Side-chain edits in a minibinder against SecD

The target was the preprotein translocase subunit SecD from Verrucomicrobiota.

Target sequence: MLKIGSYILLAASLALAGCQTSSMKVSDYLRARFILESSSQSDMSALVTLPISLVQIPVEGDAVLSEFDYYSIDIAEVALGKCLAFTLKPAAAREFYQISVANQGKRLVLVLNGEAVAARRIDEPIADGRVFIFLEADDERLAEVANQLQKTNFDIQKKLSR

Starting binder sequence: MEDVEFEFLNKNITRFFKKYFGKPGDILILLEKVDENKYGLYVADKDNPEEYEYAELSKEEAKKQLRLLQGLYGTKEDTEKAIKVLEE

Co-folded model of the target and the binder:
């Protein structure tokens, strides 16, 4: 009786360990979304605060880019330092171009799992399907965020190909 | 707020943001090279340029402040001029 029960528990433990090593949990996703600064005519009451600059921005409720729209997310080094570079899927790039034409002068806010972490002004239409943005964080935190975004993106792409 | 966050943002530039908190408008940004690895950063409300804030910064400190200022405030032209000064 005890010997049979021991084998069953051991076998169940091995099966659980195998399953745990094979997939990323959806609860561990870092979901990057971009939302637009709202106009005074918006019915939105939401106000976000950036973590270092402490700039407060009234924002729209609906995201204009979500975690399903990215082909890749990378760190890019430009003249002012390291930033995130989001490469959009072709359909998202086409739609976002139209959005960027219509919303010049407004700020685009990056939200990670509901927390605002960066913003940039739309100075000109964004036609190349790439969104560059400086995270309000040091380089160590930037690297952590980029890594988690890349893992999330990879897992989403893997699940969608099934 | 911890000491690490204050070192990330210069105190005079922080004073500007606190003074002009919530304004969506443009700011004026001017960067000048004062000496080797020393830059003067001017920041002002476009509508009230005489009440500017000023900080003397190393090259790397200036880059950090400009990262927070560009895309949030100021014009693309002001930012591009400041970048050219850093690249001298």
């Amino acid at each position: 009786m005890l010997k049979i029960g021991s084998y069953i528990l051991l076998a169940a433990s091995l099966a659980l360990a195998g399953c745990q090593t094979s997939s990323m949990k959806v609860s561990d996703y870092l979901r990057a979304r971009f939302i637009l600064e709202s106009s005074s005519q918006s019915d939105m009451s939401a106000l976000v605060t950036l973590p270092i600059s402490l700039v407060q921005i009234p924002v729209e409720g609906d995201a204009v880019l979500s975690e399903f729209d990215y082909y890749s997310i990378d760190i890019a080094e430009v003249a002012l330092g390291k930033c995130l570079a989001f490469t959009l899927k072709p359909a998202a790039a086409r739609e976002f171009y139209q959005i960027s034409v219509a919303n010049q002068g407004k700020r685009l806010v990056l939200v990670l799992n509901g927390e605002a972490v960066a913003a940039r002004r739309i100075d000109e239409p964004i036609a190349d399907g790439r969104v560059f943005i400086f995270l309000e964080a040091d380089d160590e935190r930037l690297a952590e965020v980029a890594n988690q975004l890349q893992k999330t993106n990879f897992d989403i792409q893997k699940k969608l190909s099934r | 707020m911890e000491d690490v966050e204050f070192e990330f943002l210069n105190k005079n530039i922080t004073r500007f943001f606190k003074k002009y908190f919530g304004k969506p408008g443009d700011i004026l940004i001017l960067l000048e090279k004062v000496d080797e690895n020393k830059y003067g950063l001017y920041v002002a409300d476009k509508d009230n340029p005489e009440e500017y804030e000023y900080a003397e910064l190393s090259k790397e400190e200036a880059k950090k402040q400009l990262r927070l200022l560009q895309g949030l405030y100021g014009t693309k032209e002001d930012t591009e001029k400041a970048i050219k000064v850093l690249e001298e």

All structures and outcomes were computed rather than measured, with each effect inferred by comparing predicted interfaces.

The first step was L68R/G74F. Leu68, in the binder's second helix, lay against target Glu136, and Gly74, in the following loop, grazed target Arg121. After these edits, the binder was predicted to hold the target more loosely than the starting design did. The variant could not be placed reliably, so no contacts explained the loss, and the start remained the parent sequence.

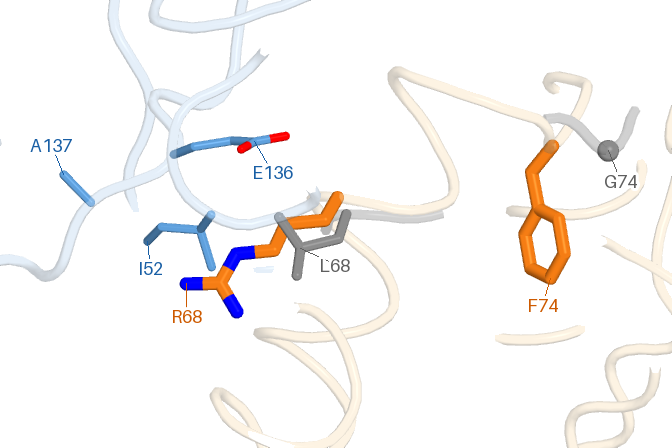
L68R/G74F near target Ile52, Glu136 and Ala137, with old side chains gray, new ones orange and target residues blue. Throughout, dashed lines are the polar contacts of just the one model drawn; a bond that most other predictions lack is treated as absent in the text.

In F8Y/E87W, binder loop residue Phe8 had touched target Ile52, Ala137 and Asp138, while Glu87 of the third helix had only brushed target Ala79. The variant's predicted affinity, set against the parent sequence, came out about even. Tyr8 kept only the Ile52 contact, Trp87 settled on Ala79, and binder Phe17 reached target Val55. Gains and losses may have cancelled, and neither edit was kept.

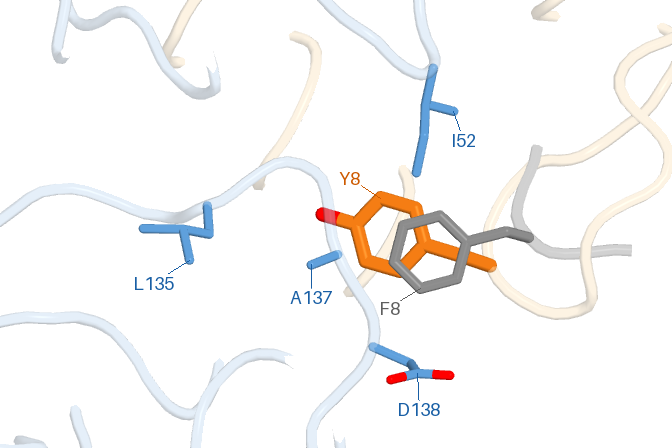
F8Y with target Ile52, Ala137 and Asp138.

The next step was F17M/G71S. Phe17, in the binder's first helix, skimmed target Ser53, and Gly71, in the second, shared a backbone-to-backbone hydrogen bond with target Arg121. Given these edits, improved binding was expected, and the variant became the parent sequence. Met17 rested on Ser53 and Ser71 preserved the hydrogen bond. Binder Tyr73 gained a backbone hydrogen bond to Arg121, although binder Gln70 and Leu72 lost some packing. Flexible methionine may have fitted the surface better, or serine may have steadied the backbone, but neither edit was tested alone.

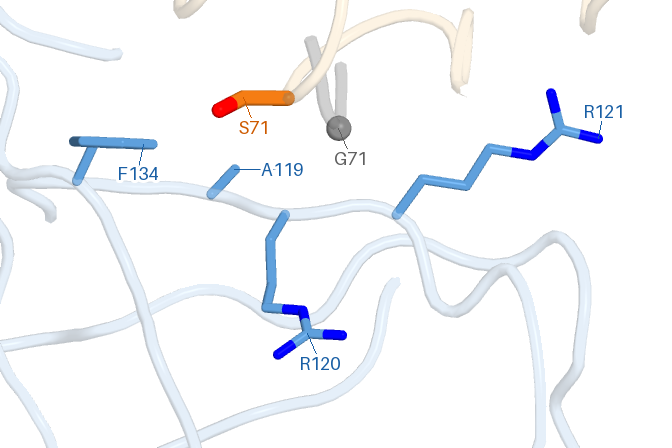
G71S with target Ala119, Arg120, Arg121 and Phe134.

Q70L changed a second-helix glutamine that scarcely reached target Leu80. When it was introduced into the parent sequence, modelled binding improved, and the edit was carried forward. Leu70 made equally little contact. Elsewhere, binder Lys76 gained a backbone hydrogen bond to target Asp123 and packing against target Glu124, while binder Leu9 lost its packing on target Ile52 and the Tyr73 bond disappeared. Leucine's preference for helices may have adjusted how the binder sat, since direct contact did not explain the gain.

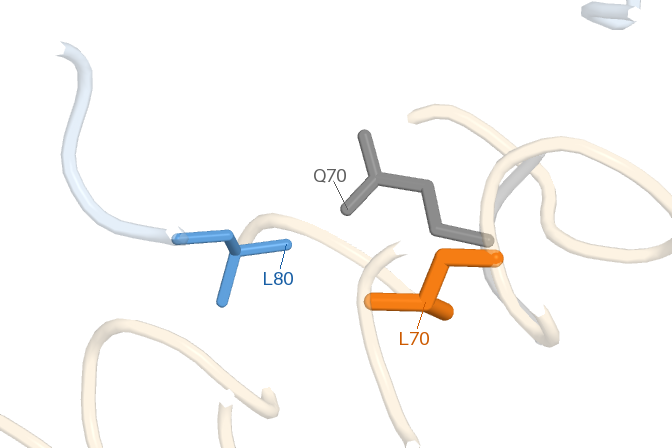
Q70L beside target Leu80.

R67F/L72V altered two residues of the second helix. Arg67 lay across target Leu80 and Phe134, and Leu72 touched target Val55 and made a backbone hydrogen bond to target Arg107. Introduced into the binder, the pair gave a severely compromised predicted affinity and was dropped. No dependable arrangement of the complex emerged, leaving the cause unresolved.

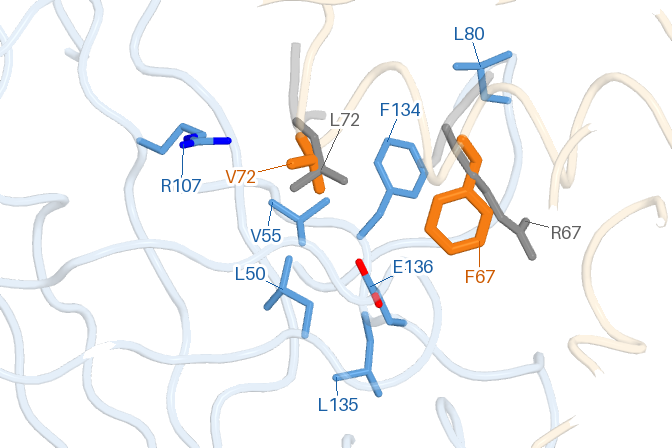
R67F/L72V with target Val55, Leu80, Arg107 and Phe134.

K63Y replaced a second-helix lysine that leaned on target Leu80. Were the binder to take on this edit, the expected result would be essentially no change in binding. Tyr63 still met Leu80, which gained binder Leu70 as a partner but lost binder Leu66. Nonpolar contact seemed to have been merely redistributed, and the lysine stayed.

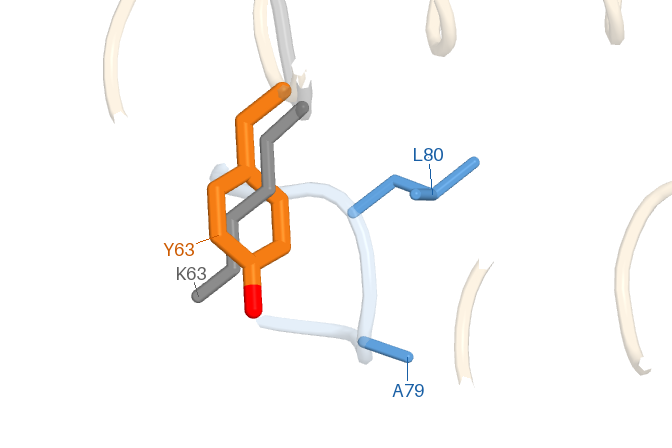
K63Y beside target Ala79 and Leu80.

M17L/S71V revisited binder Met17, now in light contact with target Ser53 and Val55, and binder Ser71, bonded through its backbone to target Arg121. After these edits, the binder was predicted to hold on far more loosely than the parent sequence did. Leu17 touched Ser53, and Val71 kept the hydrogen bond while pressing against target Arg120 and Phe134. A β-branched side chain may fit poorly where a helix approaches the target backbone so closely, though M17L could also have contributed. Both edits were discarded.

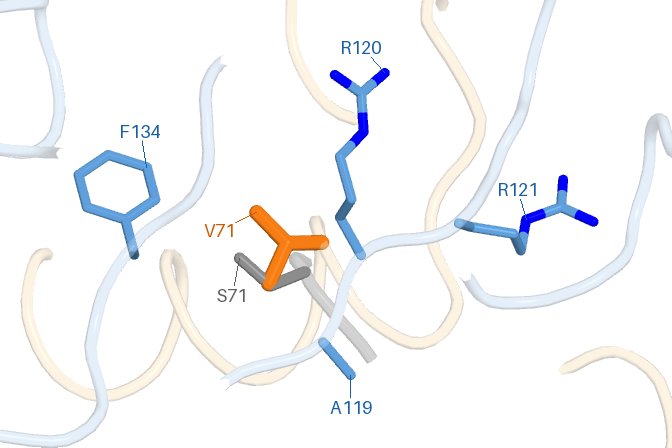
S71V with target Arg120, Arg121 and Phe134.

D3G/F8K changed two binder loop residues, neither of which held a steady target contact in the parent sequence at this stage. The computed affinity of the variant came out roughly even. Gly3 and Lys8 likewise found no lasting partner, which probably explained the tolerance. Binder Lys18 and Leu72 picked up target Leu54 and Leu50, respectively, without evident benefit, and the edits were not retained.

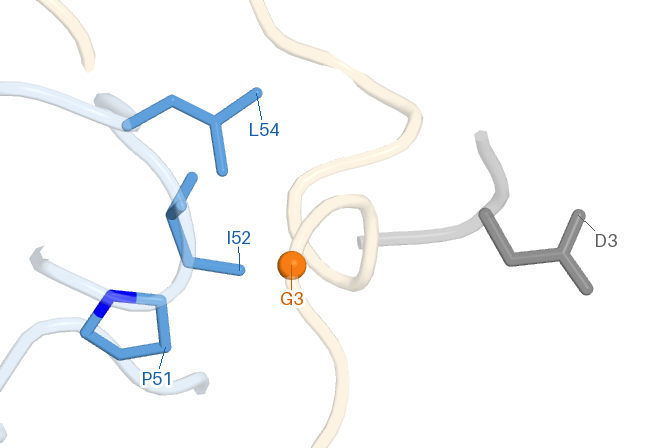
D3G, with the old binder laid onto the new pose, and target Pro51, Ile52 and Leu54.

R67K/L72A shortened binder Arg67, which covered target Leu80 and Phe134, and binder Leu72, which engaged target Val55 and Arg107. Given this pair, greatly diminished binding was expected, and the parent sequence stood. Lys67 kept Phe134 and bonded to the backbone of target Lys82 but left Leu80, as did binder Lys63 and Leu66. Ala72 retained both partners, yet binder Ser71 exchanged its backbone bond with target Arg121 for a bond to the backbone of target Ala119. The smaller side chains may have let the second helix slip.

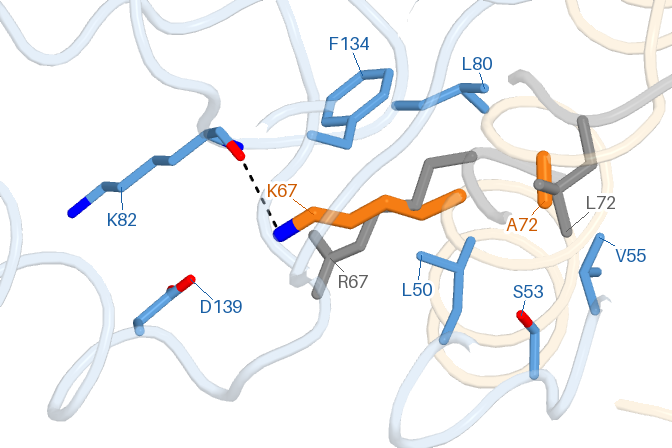
R67K/L72A with target Val55, Leu80, Lys82 and Phe134.

L72Q/T75N placed an amide at binder position 72, where leucine met target Val55 and Arg107, and another at loop position 75, where threonine grazed target Asp123. When the edits entered the parent sequence, predicted binding weakened, so they were set aside. Gln72 hydrogen-bonded to Arg107 and touched target Ala119 but left Val55. Asn75 remained marginal, and binder Lys76 lost its bond to Asp123 and its packing on target Glu124. A polar contact was perhaps a poor substitute for leucine's nonpolar fit.

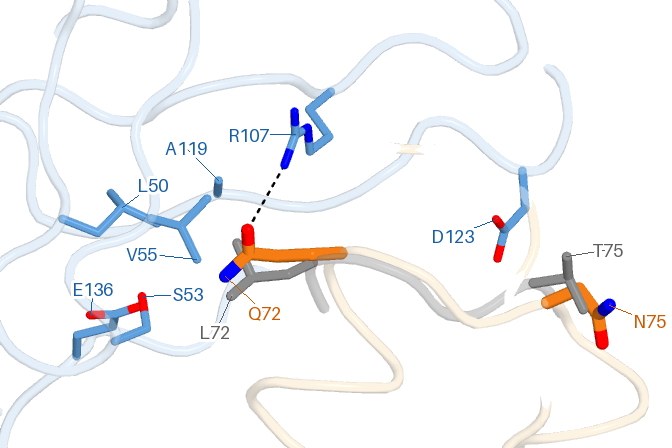
L72Q/T75N with target Val55, Arg107, Ala119 and Asp123.

F8H/L66Y involved binder Phe8, still without a steady partner, and Leu66, which rested on target Leu80 from the second helix. Introduced together, the edits gave a much poorer modelled affinity and were not kept. The binder's placement was too uncertain to read contacts from. Because position 8 had tolerated other residues, crowding by the larger Tyr66 was the likelier cause, though it was not isolated.

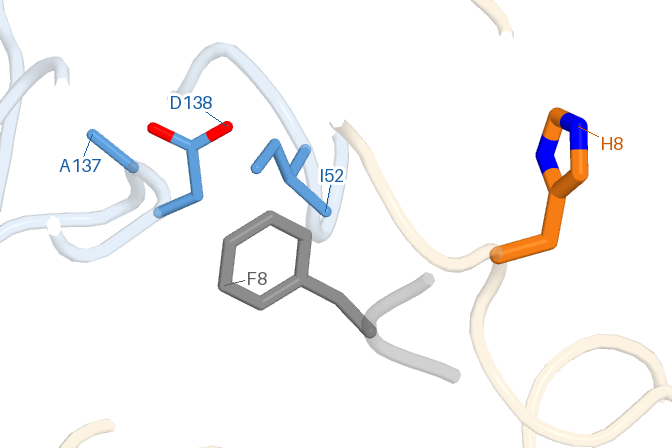
F8H, with the variant laid onto the earlier design's pose, near target Ile52, Ala137 and Asp138.

L9H changed a binder loop leucine that only brushed target Ile52. Were the binder to adopt it, the predicted result would be about the same binding. His9 made no persistent contact, suggesting that the leucine had contributed little here. The parent sequence was left as it was.

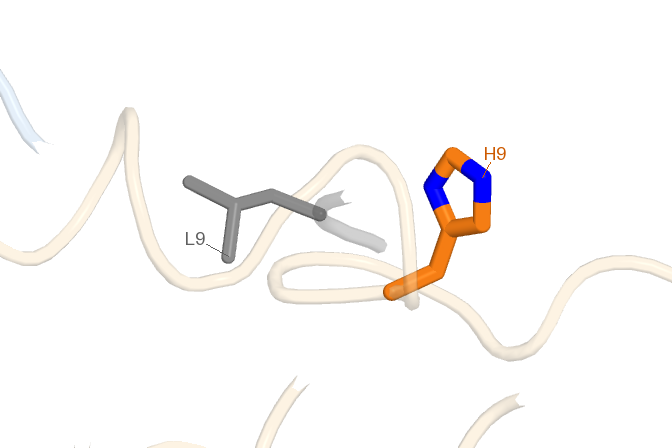
L9H, with the old binder laid onto the new pose and no target residue close enough to draw.

F8A/F21V removed two aromatic rings from binder loops: Phe8, which had no steady contact, and Phe21, which lay on target Val55 and Gln56. After these edits, the binder was expected to hold on about as tightly as the parent sequence did. Neither new residue engaged the target steadily, so the Phe21 contacts appeared dispensable. The pair was not carried forward.

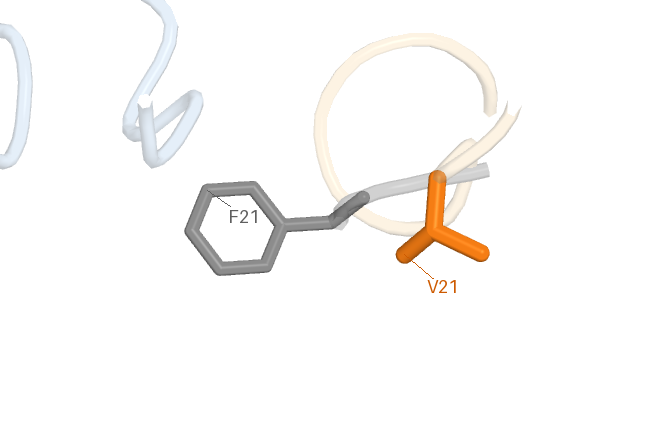
F21V, with the old binder laid onto the new pose and no target residue near enough to show.

In L68I/E87I, binder Leu68 had touched target Glu136 from the second helix, and Glu87 had skimmed target Ala79 from the third. The variant's predicted affinity, set against the parent sequence, came out ahead, and both edits were adopted. Ile68 reached target Ile52 as well as Glu136, whereas Ile87 had no stable contact. Binder Leu9 also closed on Ile52, and binder Leu72 on target Leu50. Fuller packing over this nonpolar patch was a plausible reason, although the two edits were not separated.

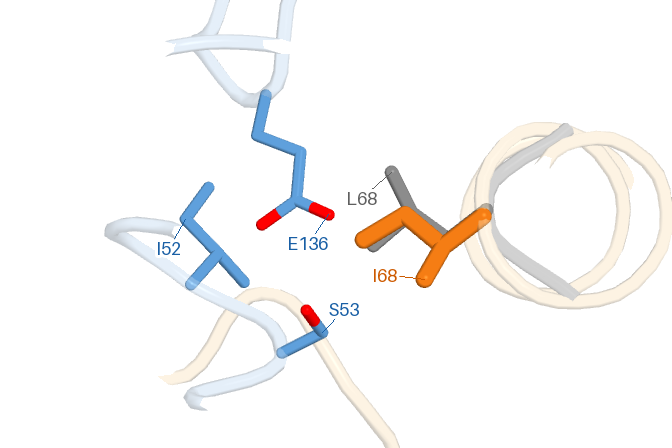
L68I with target Ile52, Ser53 and Glu136.

L72M changed only binder Leu72, which now sat against target Leu50 and Val55 and kept its backbone hydrogen bond to target Arg107. Given this edit, diminished binding was expected, and leucine was retained. Met72 touched Leu50, Val55 and also target Ala119, but the hydrogen bond was gone and binder Ile68 lost target Ile52. Nonpolar character alone seemed insufficient; leucine's shape probably helped to seat the surrounding helix.

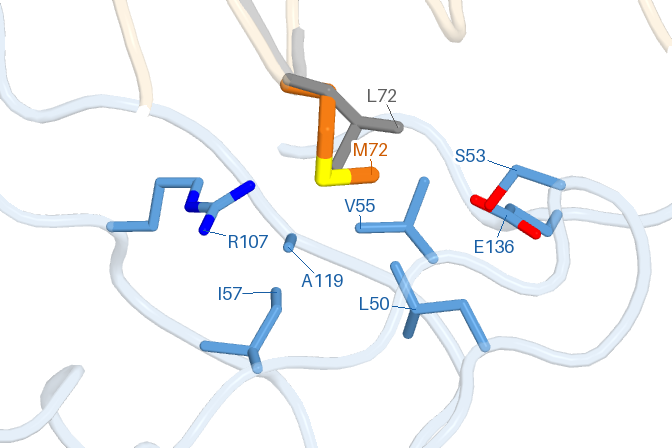
L72M with target Leu50, Val55, Arg107 and Ala119.

R67F/L72F put rings at two second-helix positions. Arg67 by now hydrogen-bonded to the backbone of target Leu80 besides lying on that residue and target Phe134, while Leu72 met target Leu50, Val55 and Arg107. When the pair was introduced, computed binding was greatly weakened, and it was rejected. No trustworthy pose was available to explain this, although a phenylalanine side chain could not have supplied arginine's hydrogen bond.

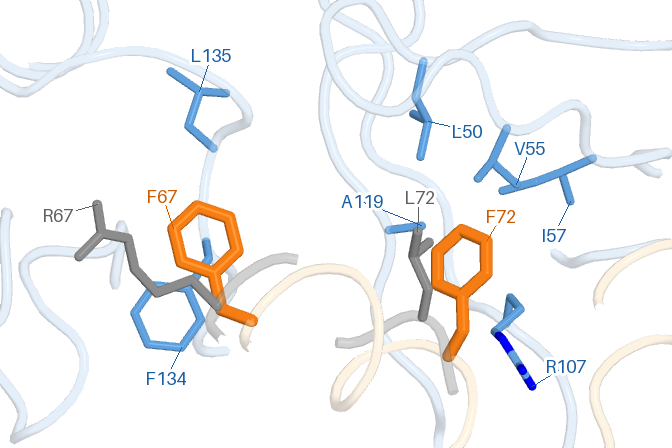
R67F/L72F with target Leu50, Val55, Arg107 and Phe134.

S71D/L72I edited adjacent binder residues, Ser71 with its backbone bond to target Arg121 and Leu72 with its contacts to target Leu50, Val55 and Arg107. Introduced into the binder, the edits gave a sharply reduced predicted affinity and were dropped. All those contacts survived, and Asp71 added target Arg120, but binder Ile68 parted from target Ile52. Extra bulk at position 71, as with valine, or altered branching at 72 may have disturbed the fit; the contacts hardly accounted for so large a loss.

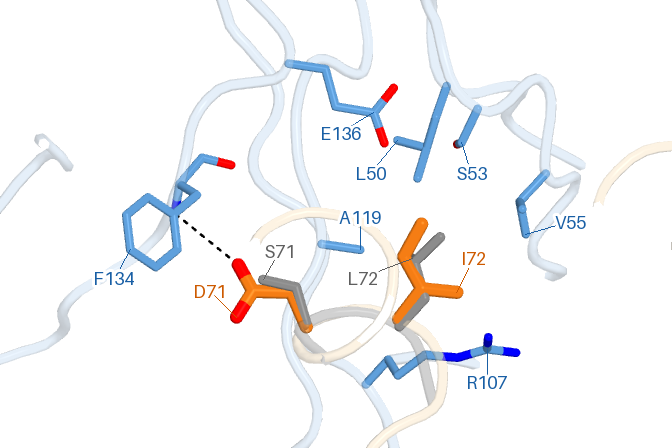
S71D/L72I with target Leu50, Val55, Arg107 and Phe134.

M17H/L72E replaced binder Met17, which rested on target Ser53, and binder Leu72, again beside target Leu50, Val55 and Arg107. Were the binder to take on both, the expected result would be a large loss of binding, and neither was kept. His17 moved to target Val55 and Gln56. Glu72 kept Val55 and formed a salt bridge with Arg107 and a backbone hydrogen bond to target Arg121, but it left Leu50 and lay near the like charge of target Glu136. Binder Phe8, Leu9 and Ile68 all lost target Ile52. Repulsion and lost nonpolar packing probably outweighed the new bonds.

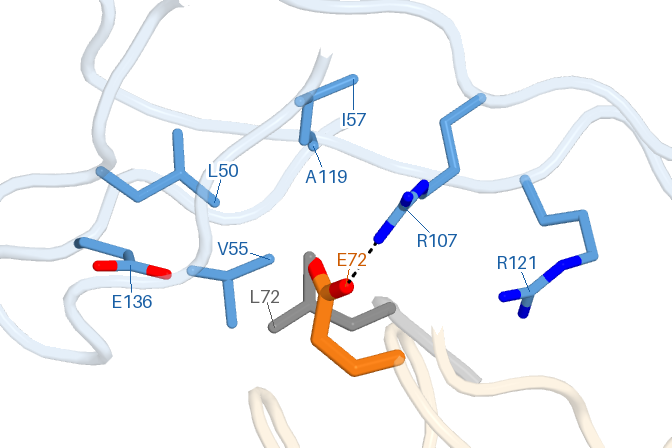
L72E with target Val55, Arg107, Arg121 and Glu136.

The best design overall carried F17M/L68I/Q70L/G71S/E87I. Its interface was modelled with confidence, and it was predicted to bind far better than the start.

Final binder sequence: MEDVEFEFLNKNITRFMKKYFGKPGDILILLEKVDENKYGLYVADKDNPEEYEYAELSKEEAKKQLRILLSLYGTKEDTEKAIKVLIE

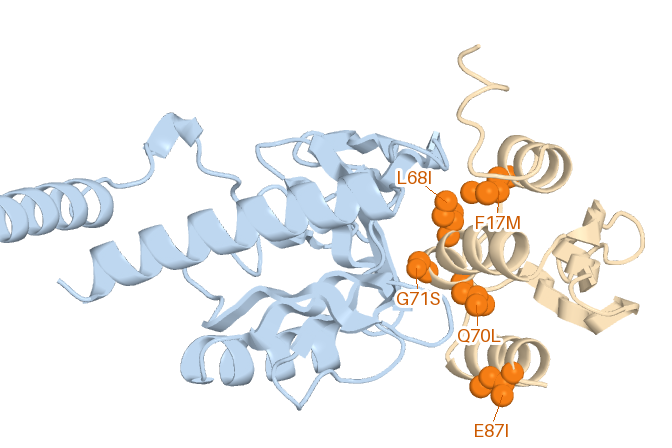
The final complex, with the target pale blue, the binder pale orange and side chains that differ from the start as orange spheres.

The predictions favored an interface carried by the binder's second helix. They preferred leucine at position 72, against target Leu50 and Val55: every variant that replaced it fared worse, although only methionine was tested alone. At position 71 they favored a small residue, with serine in the best design, whose backbone bonded to target Arg121. Binder Arg67 and Leu66 covered target Leu80, helped by binder Lys63 and Ile83, and binder Lys76 formed a salt bridge with target Glu124. Leucine at binder position 70 helped on its own despite little contact, whereas Ile68, reaching target Ile52, and Met17, on target Ser53, were favored only as members of pairs.

The predictions argued against charged, polar or reshaped side chains at binder position 72. On the evidence of paired edits, they also disfavored valine or aspartate at 71, phenylalanine or lysine at 67, tyrosine at 66, and arginine at 68 together with phenylalanine at 74. Binder positions 3, 8, 9, 21, 63 and 87 appeared more forgiving, leaving room for variation around a closely fitted helix.